The target is a DUF1844 domain-containing protein from Nostocales.

Target sequence: MVNYVPTFLGSVQKAIACTPNNNPNTEAYTQEVLPAARKIRQLAEELGKNQPSTEQMKEAISLLVKIFEVKQVDMEERRERLEEILNIHQLQNTFPEIMSSLKEPILI

Starting nanobody, numbered sequentially along its chain: QVQLVESGGGLVQAGGSLRLSCAASGRDSIPIQMGWFRQAPGKERDIVAAIKTIPGDTYYADSVKGRFTISRDNAKNTVYLQMNSLKPEDTAVYYCNARPVDLGSGERYDSWGQGTQVTVSS

This is the structural model for those sequences.
């Protein structure tokens, strides 16, 4: 396999494509997932080769989490996909709050 | 500092529903955990529900499981508590809690809202 490093938004789009839709409400996919995915695709087209800003990366992550929620993706798969994106793109220190949210247990 | 503004409390008949909202603002706009605590007269403040803002896993106290749902809108930095099938024992002041990370120091801290009264009548 060729050594290919995806763009940040390419990784987000791959996570959308590769996660199952577990939601029996088919209208939720059309009404919620497709518009969110379109926003991500439009941003990727507008940026081309340019790196997204930290604000744009946060927006893309928020849209991805919304897609995971609507698809009812298992929590462990959501965590793995998000950690993979942050690791591949060396964003652990850029988004320490996101890393903490993914790694730490809920404090009671 | 993160500032929390609650809304949505009030008076409702037993069996009714309310939806609480808590908007977070400040430099640390997406805390790692948000949640709701409640305090009835003469009692200590107890956890009701919590959510990790990403990836969205949740916790519920046993007394509210199946009746209350915590959710969030990360774009609005807002967490919600949908309270269904309310009972008189749910009567309390409900406080929003957030656990942000200080971007400069990396330290975690608690922020609390002012509280909103929920009263459930028989």
């Amino acid at each position: 396999m060729v050594n290919y490093v995806p763009t940040f938004l390419g990784s987000v789009q791959k996570a959308i494509a590769c996660t199952p839709n577990n939601n029996p409400n088919t209208e939720a996919y059309t009404q919620e997932v497709l518009p969110a995915a379109r926003k991500i695709r439009q941003l990727a087209e507008e940026l081309g080769k340019n790196q997204p800003s930290t604000e744009q990366m946060k927006e893309a992550i928020s849209l991805l989490v919304k897609i995971f929620e609507v698809k009812q993706v298992d929590m462990e798969e959501r965590r793995e996909r998000l950690e993979e994106i942050l690791n591949i793109h060396q964003l652990q220190n850029t988004f320490p709050e996101i890393m903490s949210s993914l790694k730490e247990p809920i404090l009671i | 500092q993160v500032q929390l503004v609650e809304s949505g409390g009030g008076l409702v008949q037993a069996g009714g529903s309310l939806r609480l909202s808590c908007a977070a603002s400040g430099r640390d706009s997406i805390p790692i955990q948000m949640g709701w605590f409640r305090q009835a007269p003469g009692k200590e403040r107890d956890i009701v529900a919590a959510i990790k803002t990403i990836p969205g896993d949740t916790y519920y106290a046993d007394s509210v499981k199946g009746r209350f749902t915590i959710s969030r809108d990360n774009a609005k930095n807002t967490v919600y508590l949908q309270m269904n099938s309310l009972k008189p024992e749910d009567t309390a002041v409900y406080y929003c809690n957030a656990r942000p990370v200080d971007l400069g120091s990396g330290e975690r801290y608690d922020s609390w809202g002012q509280g909103t009264q929920v009263t459930v009548s028989s």

All structures and outcomes here are computed by a model, and none has been measured.

What would you expect I54W, P55G and T58N, all in the nanobody's CDR2, to do to binding?

Result: Probably weaken it greatly. In the starting design, Ile54 nestles against the target's Val65, Ile98 and Leu102, Pro55 rests on its Met75, Arg79 and Leu102, and Thr58 only grazes its Ile106. The variant cannot be placed reliably. Tryptophan may be too bulky, or glycine may leave the loop too floppy. The starting design remains the template, the best design so far, on which each step builds.

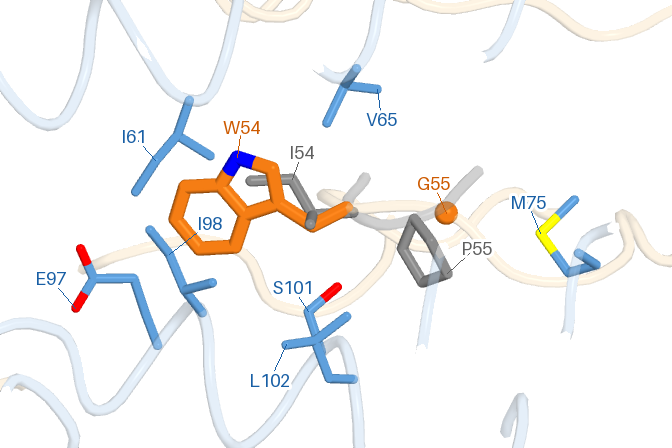
I54W and P55G laid onto the earlier pose near the target's Val65, Ile98 and Leu102, with old side chains gray, new ones orange and target residues blue. These views use one predicted model apiece and draw its polar contacts as dashes; the discussion ignores those that don't recur across predictions.

Do K52L, P55W and Y59M weaken the interaction?

Result: Yes, the predicted interaction is far weaker. Lys52 normally hydrogen-bonds to the backbone of the target's Glu104, which leucine's side chain cannot do, and Tyr59 covers the target's Ile106 and Ile108. Tryptophan also demands much more room than Pro55. With no trustworthy pose for the variant, any of these could be responsible.

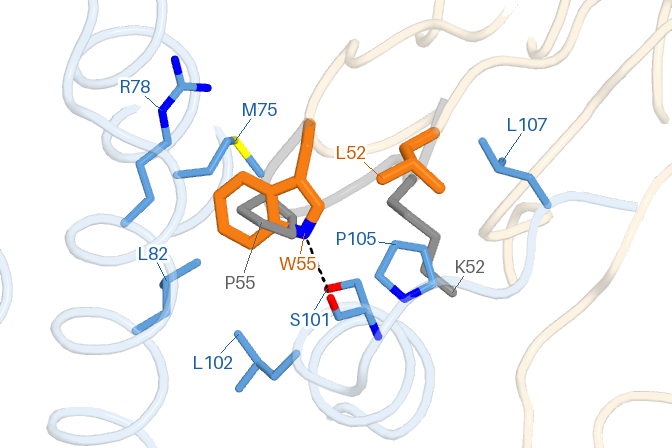
P55W and K52L near the target's Met75, Arg78, Ser101 and Leu102.

After R108K in CDR3, how well does the nanobody bind?

Result: Probably about as well as before. Arg108 forms a salt bridge with the target's Glu104 and a hydrogen bond with its Ser100. Lysine keeps the charge and the bridge, but trades the hydrogen bond for packing against the target's Leu107, apparently an even exchange. The template keeps arginine.

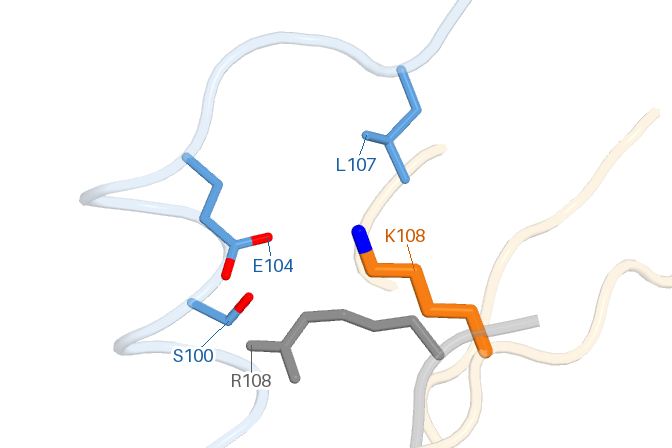
R108K beside the target's Ser100, Glu104 and Leu107.

How would you characterize the effect of I54V, P55L and V101F?

Result: Favorable, as predicted binding improves. In CDR3, Val101 only brushed the target's Ser100, whereas phenylalanine spreads across Pro96, Glu97 and Ser100. In CDR2, Leu55 keeps proline's packing partners and also leans on the target's Arg78, while the smaller Val54 retains Ile98 but lets go of Val65 and Leu102. Added nonpolar coverage may outweigh that loss, though the credit cannot be divided. All three substitutions enter the template.

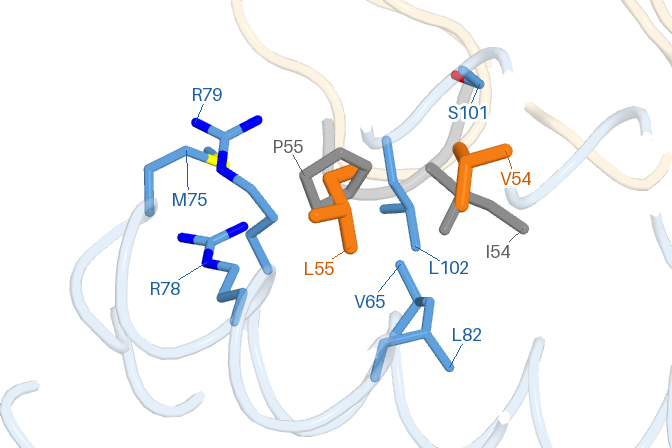
P55L and I54V among the target's Val65, Met75, Arg78, Arg79 and Leu102.

What's the binding verdict on A50M, L55I and P100A?

Result: Favorable, with stronger binding predicted. Met50 in CDR2 reaches the target's Ile106, which alanine hardly touched, and Arg108 regains its hydrogen bond to the target's Ser100. Yet Ile55 retains only the target's Leu102 from leucine's partners, and the binder's position 100 makes no lasting contact as proline or alanine. The new hydrophobic packing may help, but the contacts explain the gain only partly. All three are carried forward.

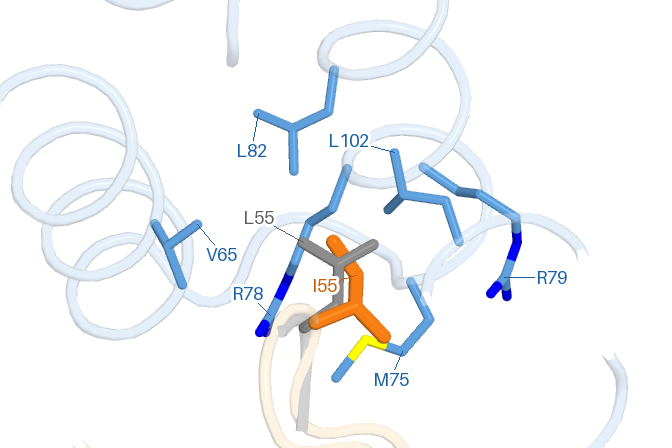
L55I near the target's Met75, Arg78, Arg79 and Leu102.

What would you expect from T53Q, D57Y and R108Q?

Result: Probably much weaker binding. In the template, Thr53 skims the target's Ser101, Asp57 lies against its Met75, and Arg108 bonds to its Ser100 and Glu104. No dependable pose emerges for the variant. Glutamine cannot preserve the salt bridge to Glu104, and the larger CDR2 side chains may crowd the loop, but their effects cannot be separated.

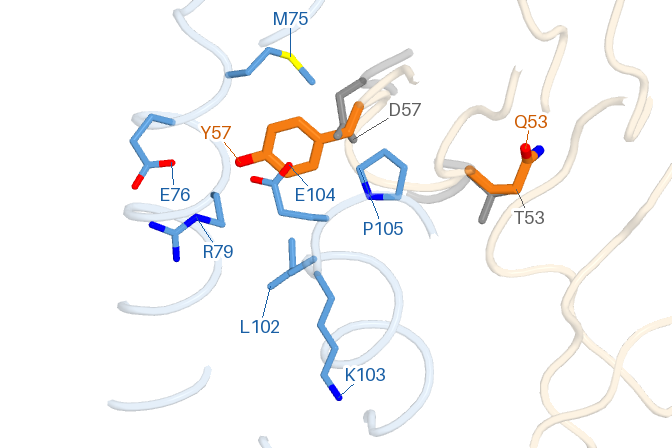
D57Y and T53Q near the target's Met75, Arg79 and Leu102.

Does R108K weaken the interaction on the current template?

Result: Yes, this time the model predicts weaker binding. Lysine keeps both the hydrogen bond to the target's Ser100 and the salt bridge to its Glu104, so the contacts do not explain the drop. A substitution that looks harmless in one background need not be so in another. Arg108 stays.

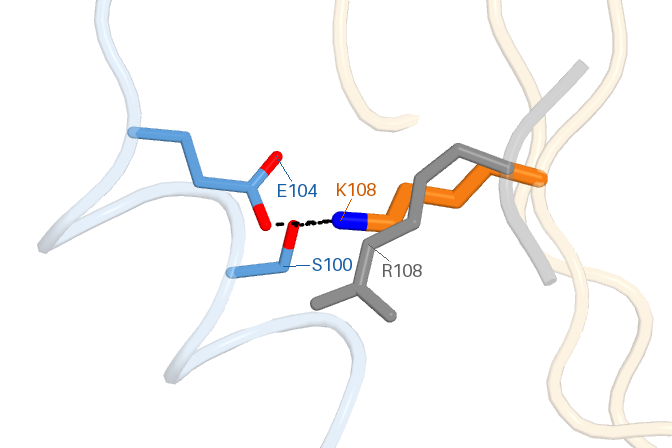
R108K with the target's Ser100 and Glu104.

After F101L, how well does the nanobody bind?

Result: Probably about as well as before. Leucine lies on the target's Pro96 and Glu97 just as phenylalanine does, and the binder's Ile32 picks up a contact with the target's Ser100. This suggests that the patch needs a sizeable hydrophobic side chain, though not necessarily a ring. The template retains Phe101.

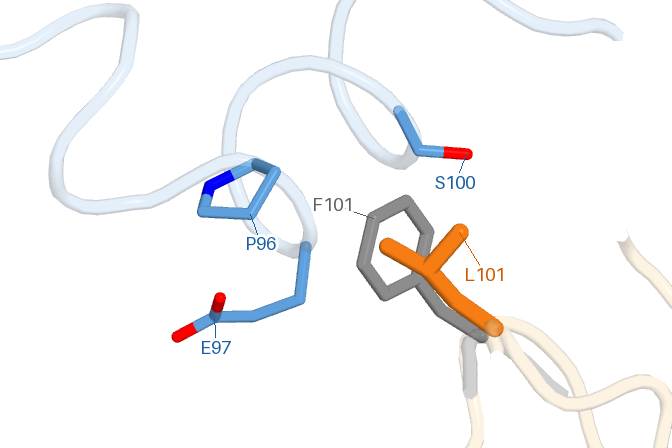
F101L against the target's Pro96, Glu97 and Ser100.

How would you characterize Q33D, D57Y and F101L together?

Result: Unfavorable, with predicted binding suffering badly. Gln33 in CDR1 packs against the target's Ile106 and Leu107 and hydrogen-bonds to the Leu107 backbone. The shorter aspartate loses that bond and barely reaches Pro105 and Ile106. Tyr57 still touches the target's Met75, and Leu101 keeps its partners. Since F101L alone was neutral, suspicion falls on the other two substitutions.

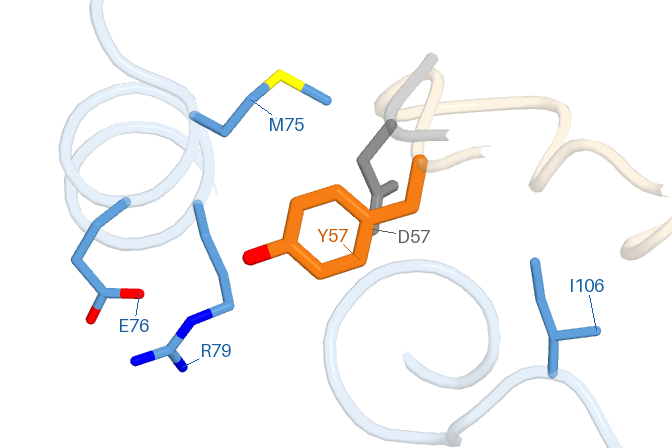
D57Y near the target's Met75, Glu76, Arg79 and Ile106.

What's the verdict on Q33E alone?

Result: Unfavorable, with far weaker binding predicted. Glutamate has nearly glutamine's shape and still meets the target's Ile106, but both the packing and the backbone hydrogen bond at Leu107 disappear. Unlike an amide, a charged carboxylate cannot donate a hydrogen bond, and it is costly to bury among hydrophobic residues. Either could account for the loss.

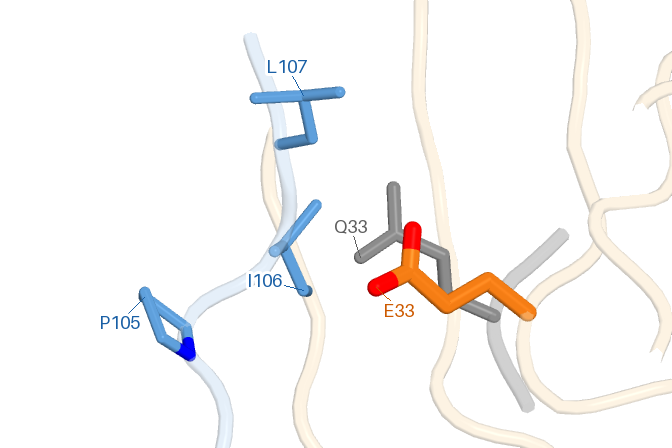
Q33E beside the target's Pro105, Ile106 and Leu107.

What would you expect I32Q, in CDR1, to do to binding?

Result: Probably weaken it sharply. Ile32 rests on the target's Ser101. Glutamine keeps that contact, adds packing on Glu97, and makes hydrogen bonds to Ser100 and, through its own backbone, to Ser101. These richer contacts do not explain the outcome. Perhaps the branched, nonpolar isoleucine helps hold the loop in shape, or the new bonds fail to repay the cost of shedding water.

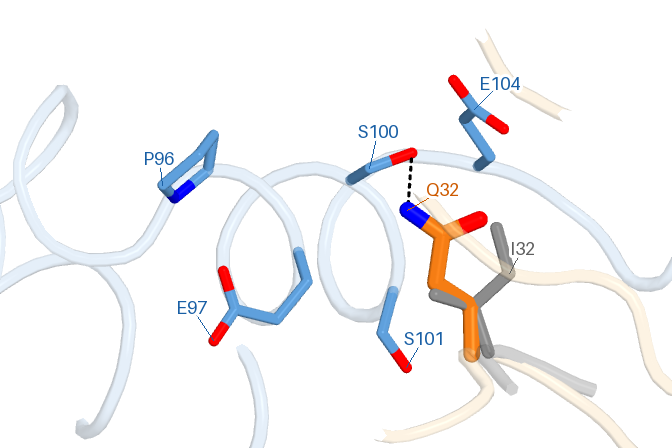
I32Q near the target's Glu97, Ser100 and Ser101.

Does Q33M weaken the interaction?

Result: Yes, by a large margin in the model. Methionine stays on the target's Ile106 but loses Leu107, hydrogen bond included. The binder's Arg99 also leaves that leucine and forms a salt bridge with the target's Glu104. Because an uncharged replacement fares badly too, the likely common thread at position 33 is the loss of glutamine's hold on Leu107.

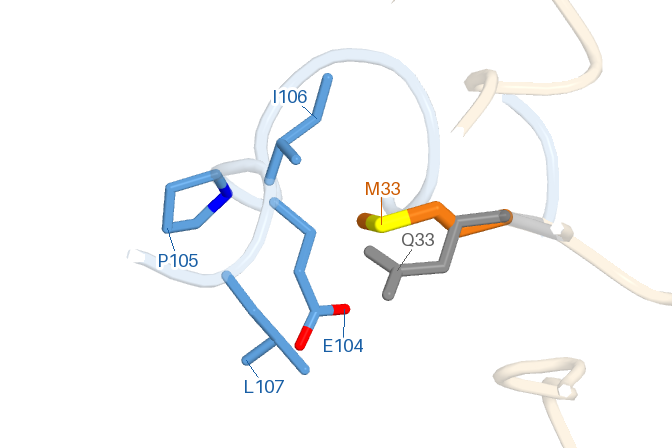
Q33M near the target's Glu104, Ile106 and Leu107.

After K52N, how well does the nanobody bind?

Result: Probably less well than before. Lys52 hydrogen-bonds to the backbone of the target's Ser101 and Glu104 while lying along Ile106. Asparagine still bonds to Ser101 but no longer reaches the other two, and a new contact between the binder's Ile55 and the target's Arg79 does not make up for it. Lysine's length appears to matter.

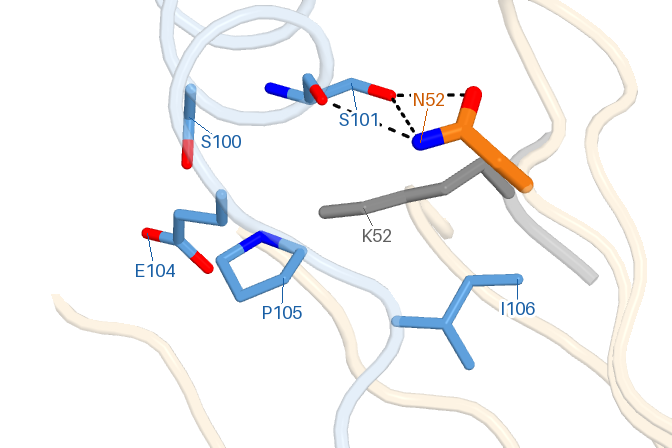
K52N near the target's Ser101, Glu104 and Ile106.

How would you characterize the effect of I55V, F101V and R108S?

Result: Unfavorable, with a steep fall in predicted binding. Each substitution shrinks a side chain that touches the target: Ile55 at its Leu102, Phe101 at its Pro96 and Glu97, and Arg108 at its Ser100 and Glu104. The model finds no convincing pose, plausibly because packing and a salt bridge are given up at once.

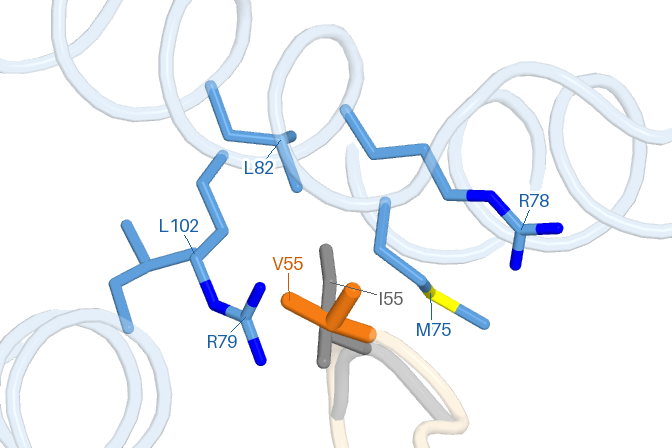
I55V near the target's Arg78, Arg79 and Leu102.

What's the binding verdict on I30F, in CDR1?

Result: Favorable, as the modelled binding is stronger. Phenylalanine packs against the target's Glu97, as isoleucine did, and the visible changes come elsewhere. Thr53 and the backbone of Val54 gain hydrogen bonds to the target's Ser101, and Val54 meets its Leu102. Meanwhile Asp57 leaves the target's Met75, and Arg108 loses its bond to the target's Ser100. The broader ring may seat the nanobody so that CDR2 fits more snugly. Phe30 joins the template.

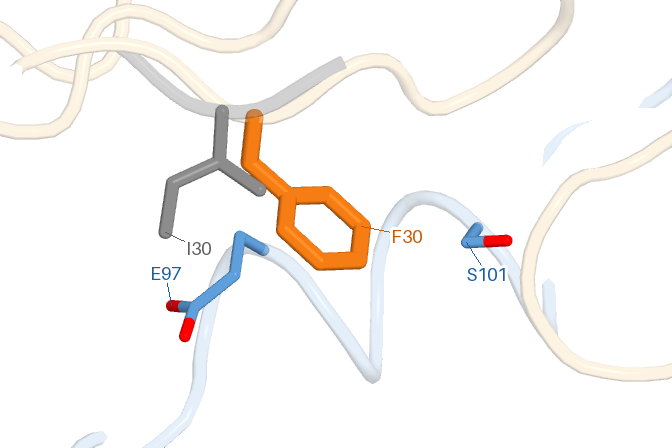
I30F beside the target's Glu97 and Ser101.

What would you expect from F30I, I55L and D57Y?

Result: Probably far weaker binding. In this template, Ile55 packs against the target's Arg78, Arg79 and Leu102, and Asp57 forms a salt bridge with that same Arg79. The variant has no reliable pose. Ile30 and Leu55 were both tolerated in earlier templates, which casts suspicion on the uncharged, bulky Tyr57, although this step does not isolate it.

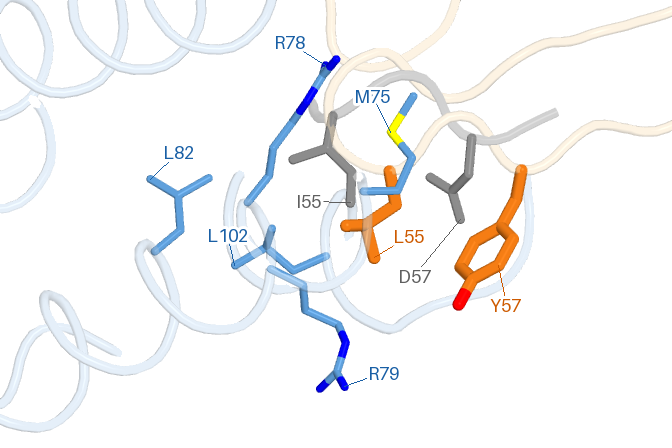
I55L and D57Y near the target's Met75, Arg78, Arg79 and Leu102.

Do F30I, M50A and F101V weaken the interaction?

Result: Yes, the predicted loss is large. All three restore starting residues. Ile30 still touches the target's Glu97, but Ala50 scarcely reaches its Ile106, and Val101 loses hold of its Pro96, Glu97 and Ser100. In CDR2, Lys52 and Thr53 lose hydrogen bonds to the target's Ser101, and Ile55 stops packing on its Arg78. Together, the larger side chains seem to support contacts beyond their own.

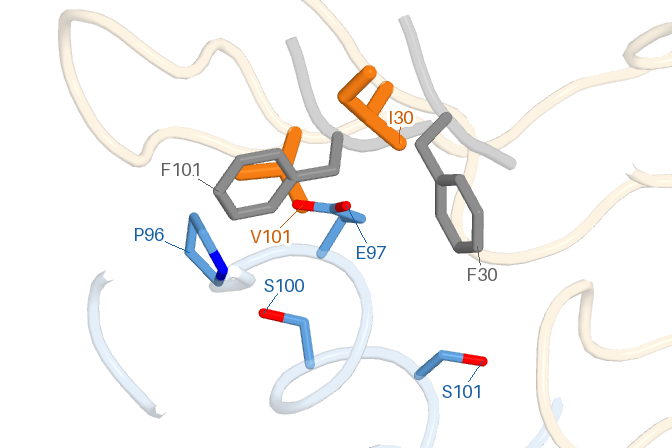
F101V and F30I near the target's Pro96, Glu97, Ser100 and Ser101.

After D57S, how well does the nanobody bind?

Result: Probably much less well. The salt bridge from Asp57 to the target's Arg79 vanishes, and serine only brushes the target's Met75 and Ile106. Serine is too small for crowding to be a likely cause, so the missing negative charge is the simplest explanation. That would also fit the poor showing of every variant carrying Tyr57.

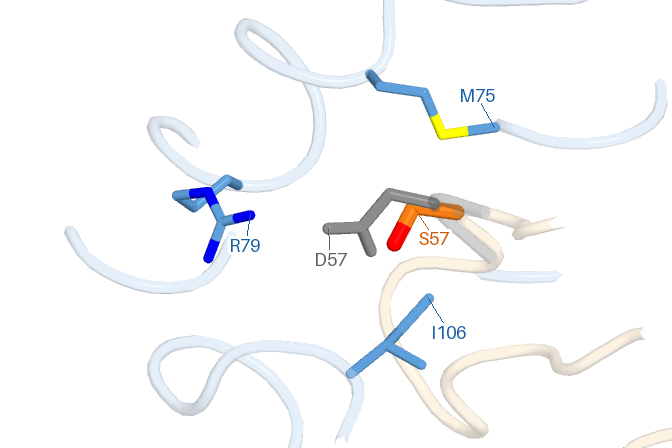
D57S near the target's Met75, Arg79 and Ile106.

How would you characterize F30Q, I32T and G56Q?

Result: Unfavorable, as predicted binding suffers heavily. Gln30 stays on the target's Glu97 and adds a hydrogen bond to its Lys58. Thr32 packs on the target's Glu97 and Ser101 but gives up Ser100 and the backbone bond to Ser101. Gln56, like the glycine before it, makes only glancing contact, and the binder's Leu103 comes away from the target's Glu97. Making CDR1 more polar may be costly, as with I32Q, but replacing glycine could also strain CDR2.

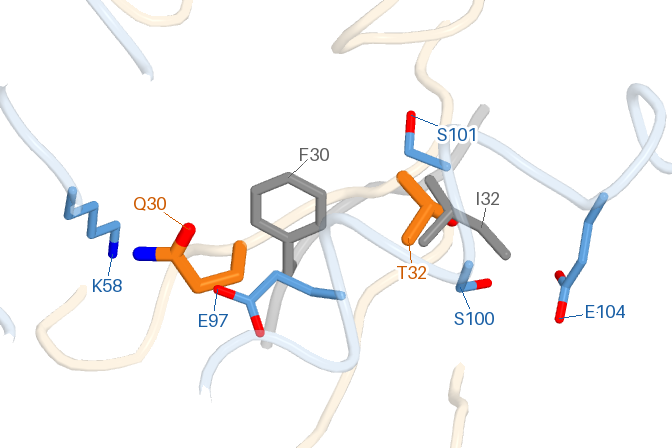
I32T and F30Q near the target's Lys58, Glu97, Ser100 and Ser101.

The best design overall is the template established by I30F: QVQLVESGGGLVQAGGSLRLSCAASGRDSFPIQMGWFRQAPGKERDIVAMIKTVIGDTYYADSVKGRFTISRDNAKNTVYLQMNSLKPEDTAVYYCNARAFDLGSGERYDSWGQGTQVTVSS

It differs from the start by I30F, A50M, I54V, P55I, P100A and V101F. It is predicted to bind far better, and the model is moderately confident in its interface.

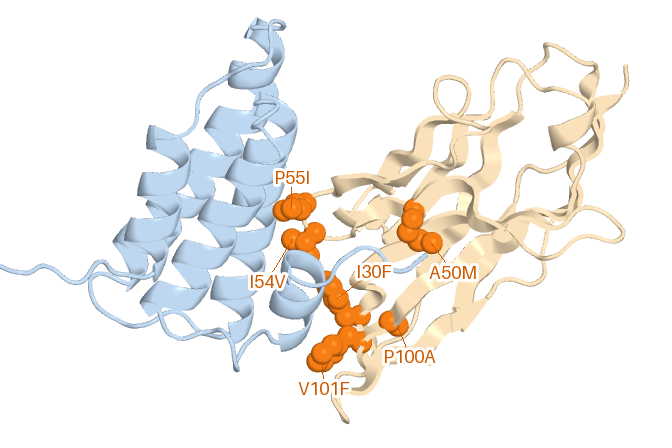
The whole final complex, with the target pale blue, the binder pale orange and the side chains that differ from the start as orange spheres.

Against this target, the predictions favor nonpolar cover for the helical stretch from Pro96 to Leu102. On the binder, that means phenylalanine at 30, isoleucine at 32, and phenylalanine or leucine at 101, with medium-sized aliphatic residues at 54 and 55 against the target's Ile98 and Leu102. The target's Ile106 and Ile108 are covered by the binder's Met50, Tyr59 and framework Ile47, though their individual contributions are untested.

The predictions also favor a few well-placed polar side chains: Gln33 for the backbone of the target's Leu107, the long Lys52 for the backbone of its Ser101 and Glu104, Asp57 opposite its Arg79, and Arg108 opposite its Glu104, where lysine is a less dependable substitute. They argue against replacing Gln33, shortening Lys52, removing the charge at 57, putting a polar residue at 32, or shrinking several packing residues together. Tryptophan at 54 or 55 also looks risky, although it appears only in combined substitutions.